The target is a helix-turn-helix transcriptional regulator from Gammaproteobacteria.

Target sequence: MLTPLRKLREQQKVTINELSQAVGIDVGNLSRIERGLQRASFERAQRIADFFSKKISVMEIIYPEHRQ

Starting minibinder: SQRANDDYVRLAYRDLLRLFAAGPTPRNYKRARQLWRLLRADVREKRSNLSPAALRIARRAKREYRAFARRKNALYGRGPDDAEDEEDDD

Structure prediction before any mutation:
């Protein structure tokens, strides 16, 4: 449930609204992406990775680790 | 961890296979090229922490991507982005 993207966003004290405005992705889509319920597109994942200065990879955003 | 790194390689390859099966249209090719370049960069960065099985998958992905790109070129011609990929493959 808690993806690397969500962990990083919270660690950096960035609100979901701030991220949404910075990368041009609406809050609903970002919420589902960071919960692992929606796959980010390559373009969206690139913008997110760039916002965090590549502290999270595009691969980690598109393919969050899943637990079973 | 090595298991997590291996899983990223397997997941990317799964998605490449879906694109290859969908056909070598310019749209599918653009998508496959983006994914292949991402996988290649990830493998280069994490090579020492990947299993031999994951490395074999990455090599297979490269061969199959090249074949897919050749099919796209045969049907639609080469674009400006294609030359960059050929250089990187060497």
């Amino acid at each position: 449930m808690l993806t690397p993207l969500r962990k990083l966003r919270e660690q950096q004290k960035v609100t979901i609204n701030e991220l949404s405005q910075a990368v041009g992705i609406d809050v609903g889509n970002l919420s589902r992406i960071e919960r692992g319920l929606q796959r980010a597109s390559f373009e969206r994942a690139q913008r997110i990775a760039d916002f965090f200065s590549k502290k999270i990879s595009v691969m980690e955003i598109i393919y969050p680790e899943h637990r079973q | 961890s090595q298991r997590a790194n291996d899983d990223y390689v397997r997941l990317a390859y799964r998605d490449l296979l879906r694109l290859f099966a969908a056909g070598p249209t310019p749209r599918n090719y653009k998508r496959a090229r983006q994914l292949w370049r991402l996988l290649r960069a990830d493998v280069r960065e994490k090579r020492s922490n990947l299993s031999p099985a994951a490395l074999r998958i990455a090599r297979r992905a490269k061969r199959e991507y090249r074949a897919f790109a050749r099919r796209k070129n045969a049907l639609y011609g080469r674009g400006p982005d294609d030359a960059e990929d050929e250089e990187d493959d060497d």

All structures and effects on binding are computed rather than measured, and may be mistaken.

The first mutant pairs Asp15Thr in the binder's helix 1 with Leu38Val in helix 2, and is predicted to diminish binding. Neither it nor the starting design can be placed reliably on the target, so no contacts explain the result. Both substitutions are dropped.

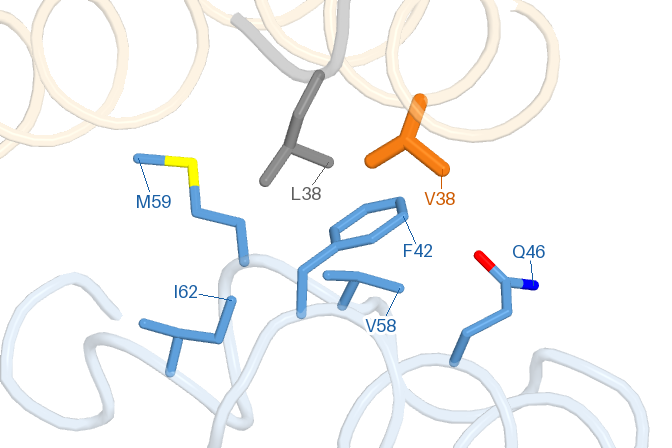
Leu38Val, with the old side chain in gray, the new one in orange, and target Phe42, Val58, Met59 and Ile62 in blue. The close-ups each come from a single predicted structure, whose polar contacts are dashed; the text follows the consensus of the predictions, so the two can differ.

Combining Ala4Arg in helix 1 with Asp42Phe in helix 2 is predicted to boost binding. The binder now adopts a defined position, with Arg4 forming a salt bridge to target Glu65 and the new phenylalanine resting against target Met59. Either the charge pairing or the nonpolar contact could be responsible, since the two arrive together. This mutant becomes the best design so far.

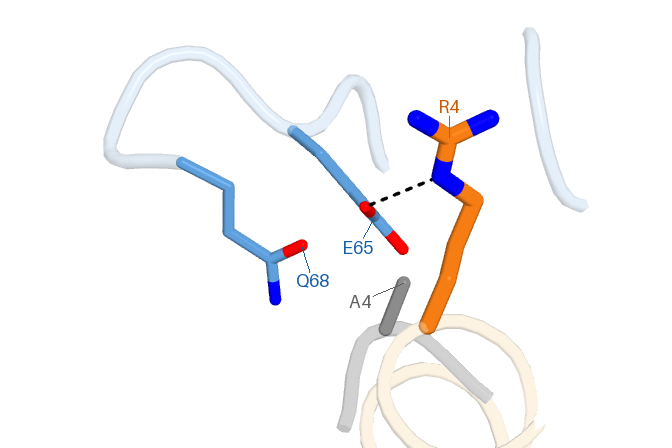
Ala4Arg, shown with target Glu65 and Gln68.

Together, Asp15Gln and Leu38Tyr are predicted to be very harmful. Beforehand, binder Asp15 makes a salt bridge with target Arg39 and a hydrogen bond to target Tyr63, while Leu38 lies against target Val58 and Met59. The mutant has no dependable placement and is discarded. The lost charge, the bulkier ring or both may be to blame.

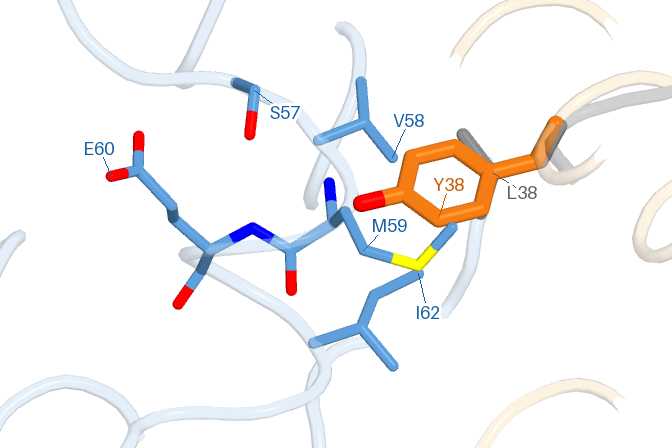
Leu38Tyr, overlaid on the earlier design's pose, with target Val58, Met59, Glu60 and Ile62.

Arg3His, near the start of helix 1, is predicted to be harmless. Neither side chain keeps a lasting contact with the target, which probably explains why the exchange matters so little. With no gain, the design retains Arg3.

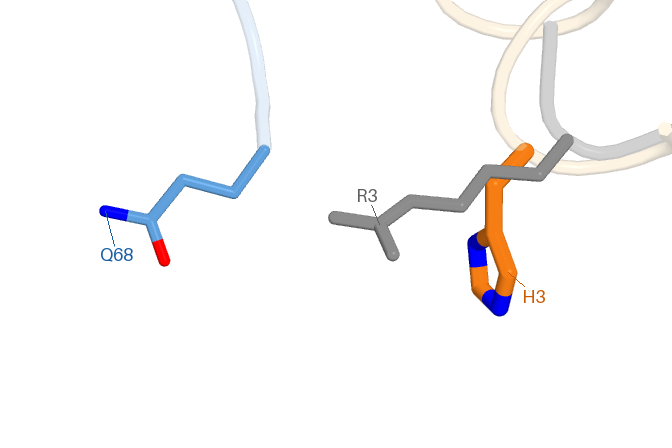
Arg3His, shown with target Gln68.

Asp7Arg, one turn along the same helix, is predicted to leave binding about the same. Neither aspartate nor arginine engages the target consistently at this stage, so even a charge reversal appears to be tolerated. Asp7 stays.

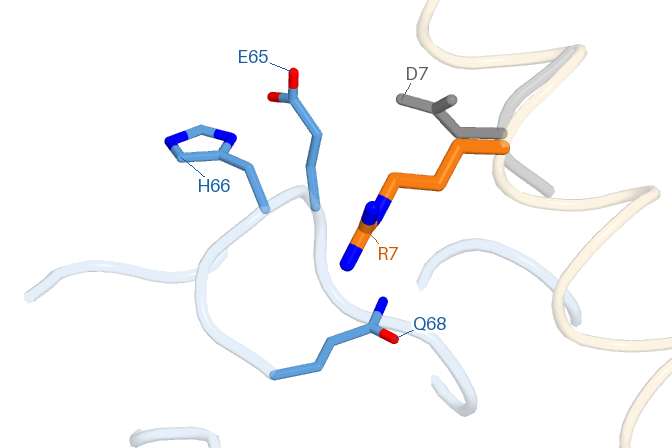
Asp7Arg, shown with target Glu65, His66 and Gln68.

In helix 2, Gln34Ala is predicted to be harmless. Alanine touches target Phe42 just as glutamine does, suggesting that this contact needs no long side chain. The substitution is not carried forward.

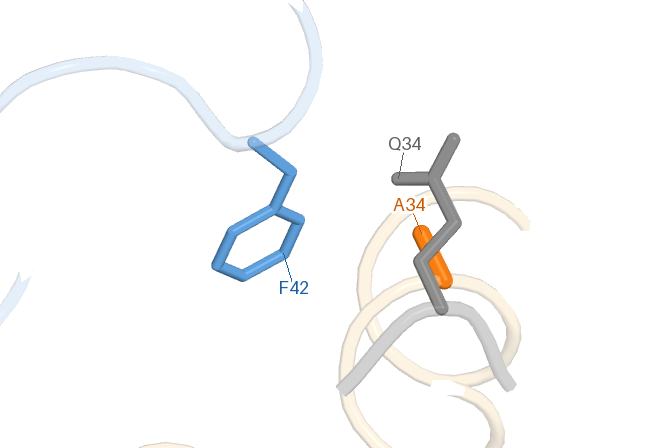
Gln34Ala, shown with target Phe42.

The Leu38Ala mutant is predicted to bind about as well as the best design so far. Alanine only grazes target Val58 and Met59, which leucine covers, but neighboring binder Leu39 now reaches Met59. The gain may offset the loss, and Leu38 is retained.

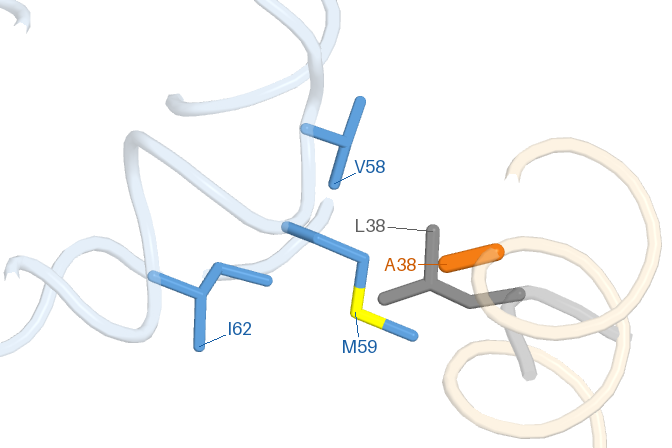
Leu38Ala, shown with target Val58, Met59 and Ile62.

Tyr8Arg, in helix 1, is predicted to be helpful. Tyrosine lies against target Met59, Glu60 and Tyr63. Arginine instead runs along Glu60, Tyr63 and Glu65, and hydrogen bonds to the backbone of target Tyr63 and Pro64. Its long reach and multiple hydrogen bond donors likely suit the exposed carbonyls of this acidic stretch. Binder Leu11 also gains contact with Glu65, and binder Ala12 with Tyr63, although Arg4 loses its salt bridge. Arg8 is kept.

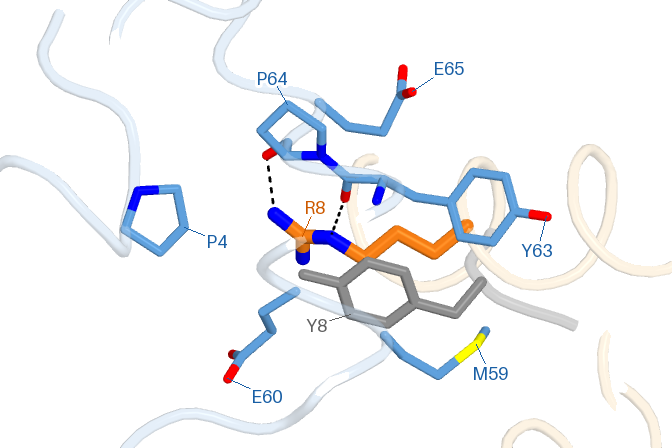
Tyr8Arg, shown with target Met59, Glu60, Tyr63, Pro64 and Glu65.

On the next turn of helix 1, Leu11His is predicted to boost binding. Histidine preserves leucine's contacts with target Tyr63 and Glu65 and adds a hydrogen bond to Glu65, while binder Asp15 settles against Tyr63. A polar ring plausibly fits better than a hydrocarbon beside both an aromatic residue and a carboxylate. His11 joins the best design so far.

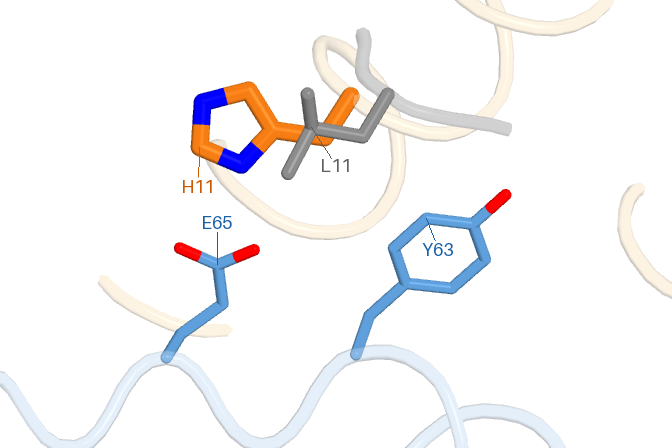
Leu11His, shown with target Tyr63 and Glu65.

At the adjacent position, Ala12Ile is predicted to diminish binding. Isoleucine meets the same target residues as alanine, Met59 and Tyr63. Binder His11 gains a hydrogen bond to target Arg39, but binder Asp15 and Leu35 both lose their close fit against Tyr63. The larger, branched side chain may disturb the packing around that tyrosine, and Ala12 is retained.

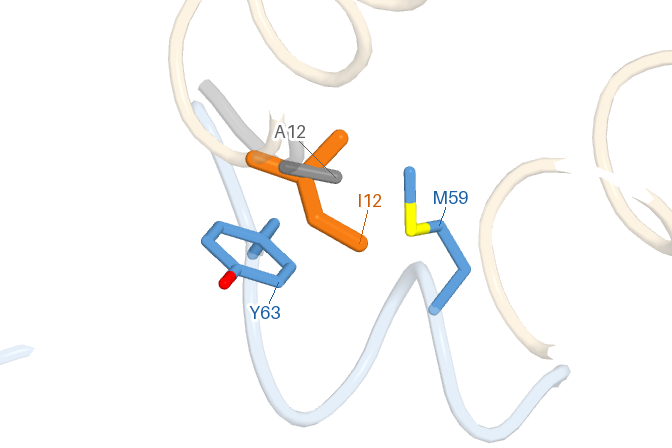
Ala12Ile, shown with target Met59 and Tyr63.

The His11Phe substitution is predicted to be harmful. Phenylalanine still contacts target Tyr63 and Glu65 but cannot hydrogen bond to the glutamate. Since leucine and phenylalanine both lack that bond and both fare worse than histidine, the polar interaction seems to matter more than the presence of a ring. His11 stays.

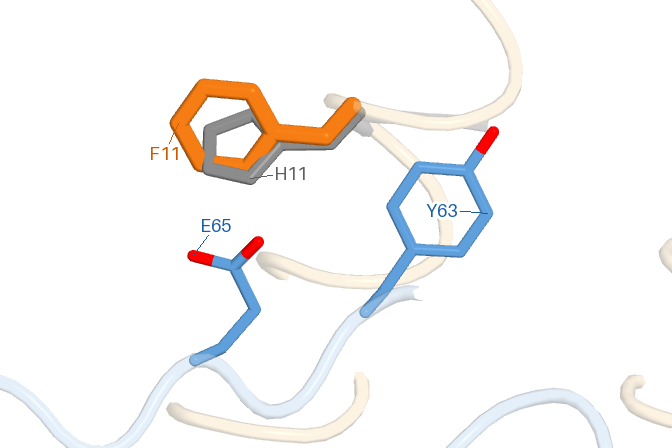
His11Phe, shown with target Tyr63 and Glu65.

Asp15Ser is predicted to diminish binding sharply. Aspartate pairs with target Arg39 and both touches and hydrogen bonds to target Tyr63, whereas the serine mutant cannot be positioned with any certainty. Serine is shorter and uncharged, so this single substitution points to the carboxylate as an anchor. Its loss may also have hurt the earlier double mutants carrying threonine or glutamine here. Asp15 is retained.

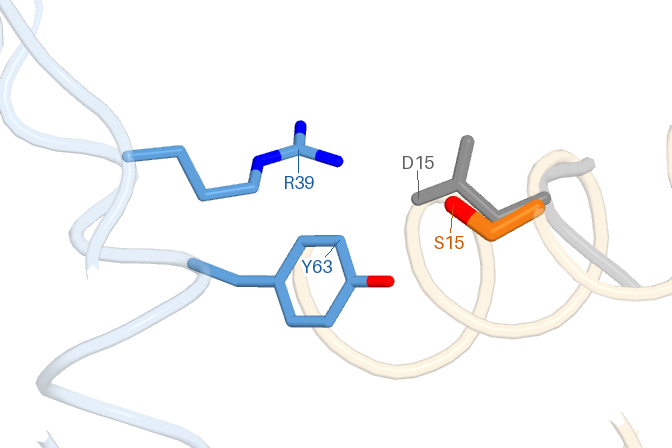
Asp15Ser, overlaid on the earlier design's pose, with target Arg39 and Tyr63.

Leu38Ala, now made in a design containing Arg8 and His11, is predicted to boost binding. Leucine contacts target Phe42, Val58 and Met59, while alanine keeps only Val58. Farther along helix 2, however, binder Leu39 meets target Met59, binder Phe42 reaches target Glu60, and binder Lys46 forms a salt bridge with that glutamate. The smaller side chain may let the helix seat more favorably. Given its earlier neutral result, the benefit apparently depends on the intervening changes in helix 1. Ala38 is carried forward.

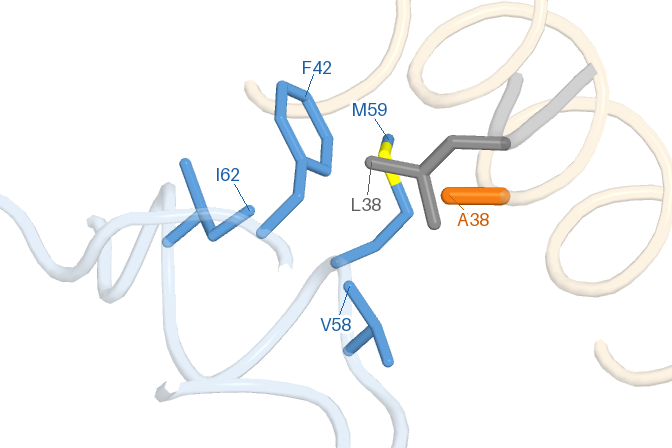
Leu38Ala, shown with target Phe42, Val58, Met59 and Ile62.

In helix 1, Arg8Lys is predicted to be very harmful. Lysine keeps the contacts with target Glu60 and Tyr63 and the hydrogen bond to the Tyr63 backbone, but loses the bond to Pro64 and the contacts with Met59 and Glu65. Target Glu65 also loses its hydrogen bonds with binder Arg4 and His11 and its contact with binder Asp7. Positive charge alone seems insufficient, and arginine's branched head probably helps hold the loop against the helix. Arg8 stays.

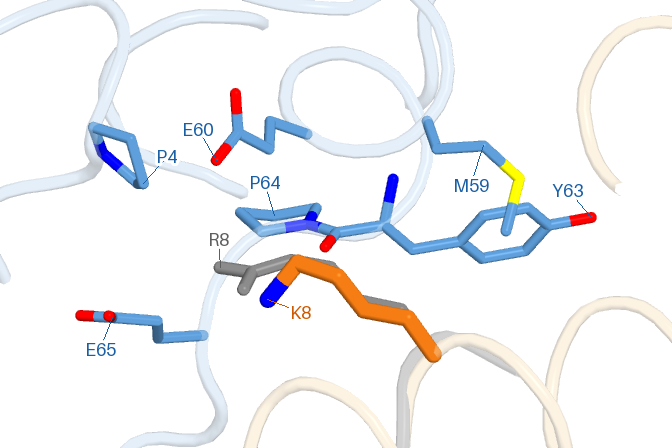
Arg8Lys, shown with target Met59, Glu60, Tyr63, Pro64 and Glu65.

Phe42Val, in the binder's helix 2, is predicted to diminish binding greatly. Phenylalanine spans target Met59 and Glu60, whereas valine reaches only Met59. Binder Ala38 shifts from target Val58 to Met59, and binder Leu39 loses Met59. Valine is nonpolar too, so the ring's size and shape are probably what keep this helix in place. The substitution is rejected.

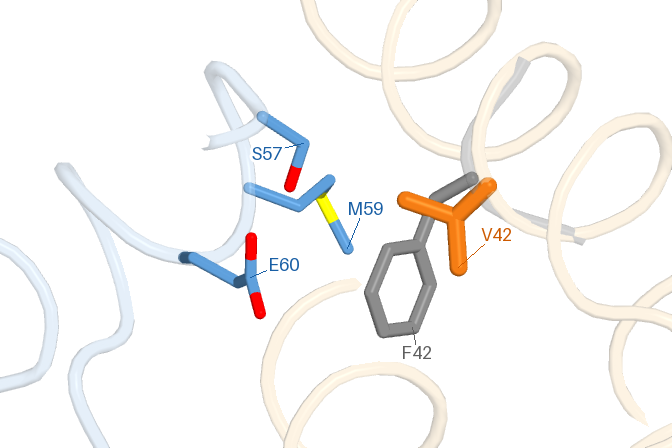
Binder Phe42Val, shown with target Ser57, Met59 and Glu60.

The Gln34Ile substitution is predicted to be harmful. In the best design so far, glutamine touches target Phe42 and also hydrogen bonds to target Glu43. Isoleucine keeps only the first interaction, and binder Leu35 loses contact with target Tyr63. Alanine was tolerated here before the Glu43 bond appeared, so the cost may come from losing that bond, from isoleucine's branched bulk, or from both. Gln34 is retained.

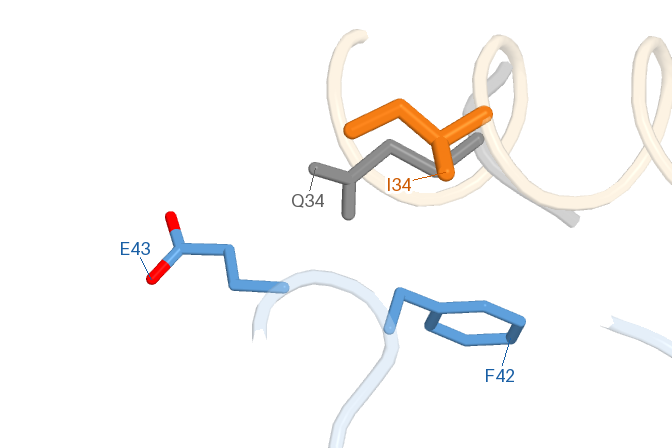
Gln34Ile, shown with target Phe42 and Glu43.

The best design overall carries Ala4Arg, Tyr8Arg, Leu11His, Leu38Ala and Asp42Phe. It is predicted to bind far better than the start, and its interface is modelled with confidence.

Final sequence: SQRRNDDRVRHAYRDLLRLFAAGPTPRNYKRARQLWRALRAFVREKRSNLSPAALRIARRAKREYRAFARRKNALYGRGPDDAEDEEDDD

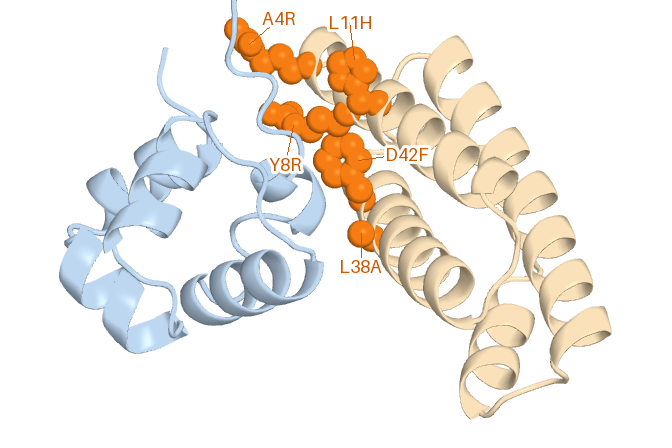
The whole final complex, with the target in pale blue, the binder in pale orange, and side chains that differ from the start as orange spheres.

The predictions favor a binder whose helix 1 makes specific polar contacts with target Arg39 and the loop from Tyr63 to Glu65. This means arginine at position 8 for the loop backbone, histidine at 11 for Glu65, and aspartate at 15 for Arg39 and Tyr63, with a small alanine at 12. Binder Arg4 also bonds to the Glu65 backbone, though its contribution is never isolated.

On helix 2, they favor phenylalanine at position 42 over target Met59 and Glu60 and, once Arg8 and His11 are present, alanine at 38 against target Val58. Glutamine at 34 suits target Phe42 and Glu43. Binder Leu35 and Leu39 add nonpolar contacts and Lys46 a salt bridge, but these positions are not varied.

The changes most important to avoid, by prediction, are removing the carboxylate at binder position 15, replacing arginine with lysine at 8, and shrinking the ring at 42 to valine. Isoleucine at 12 or 34 and a purely nonpolar side chain at 11 are also disfavored.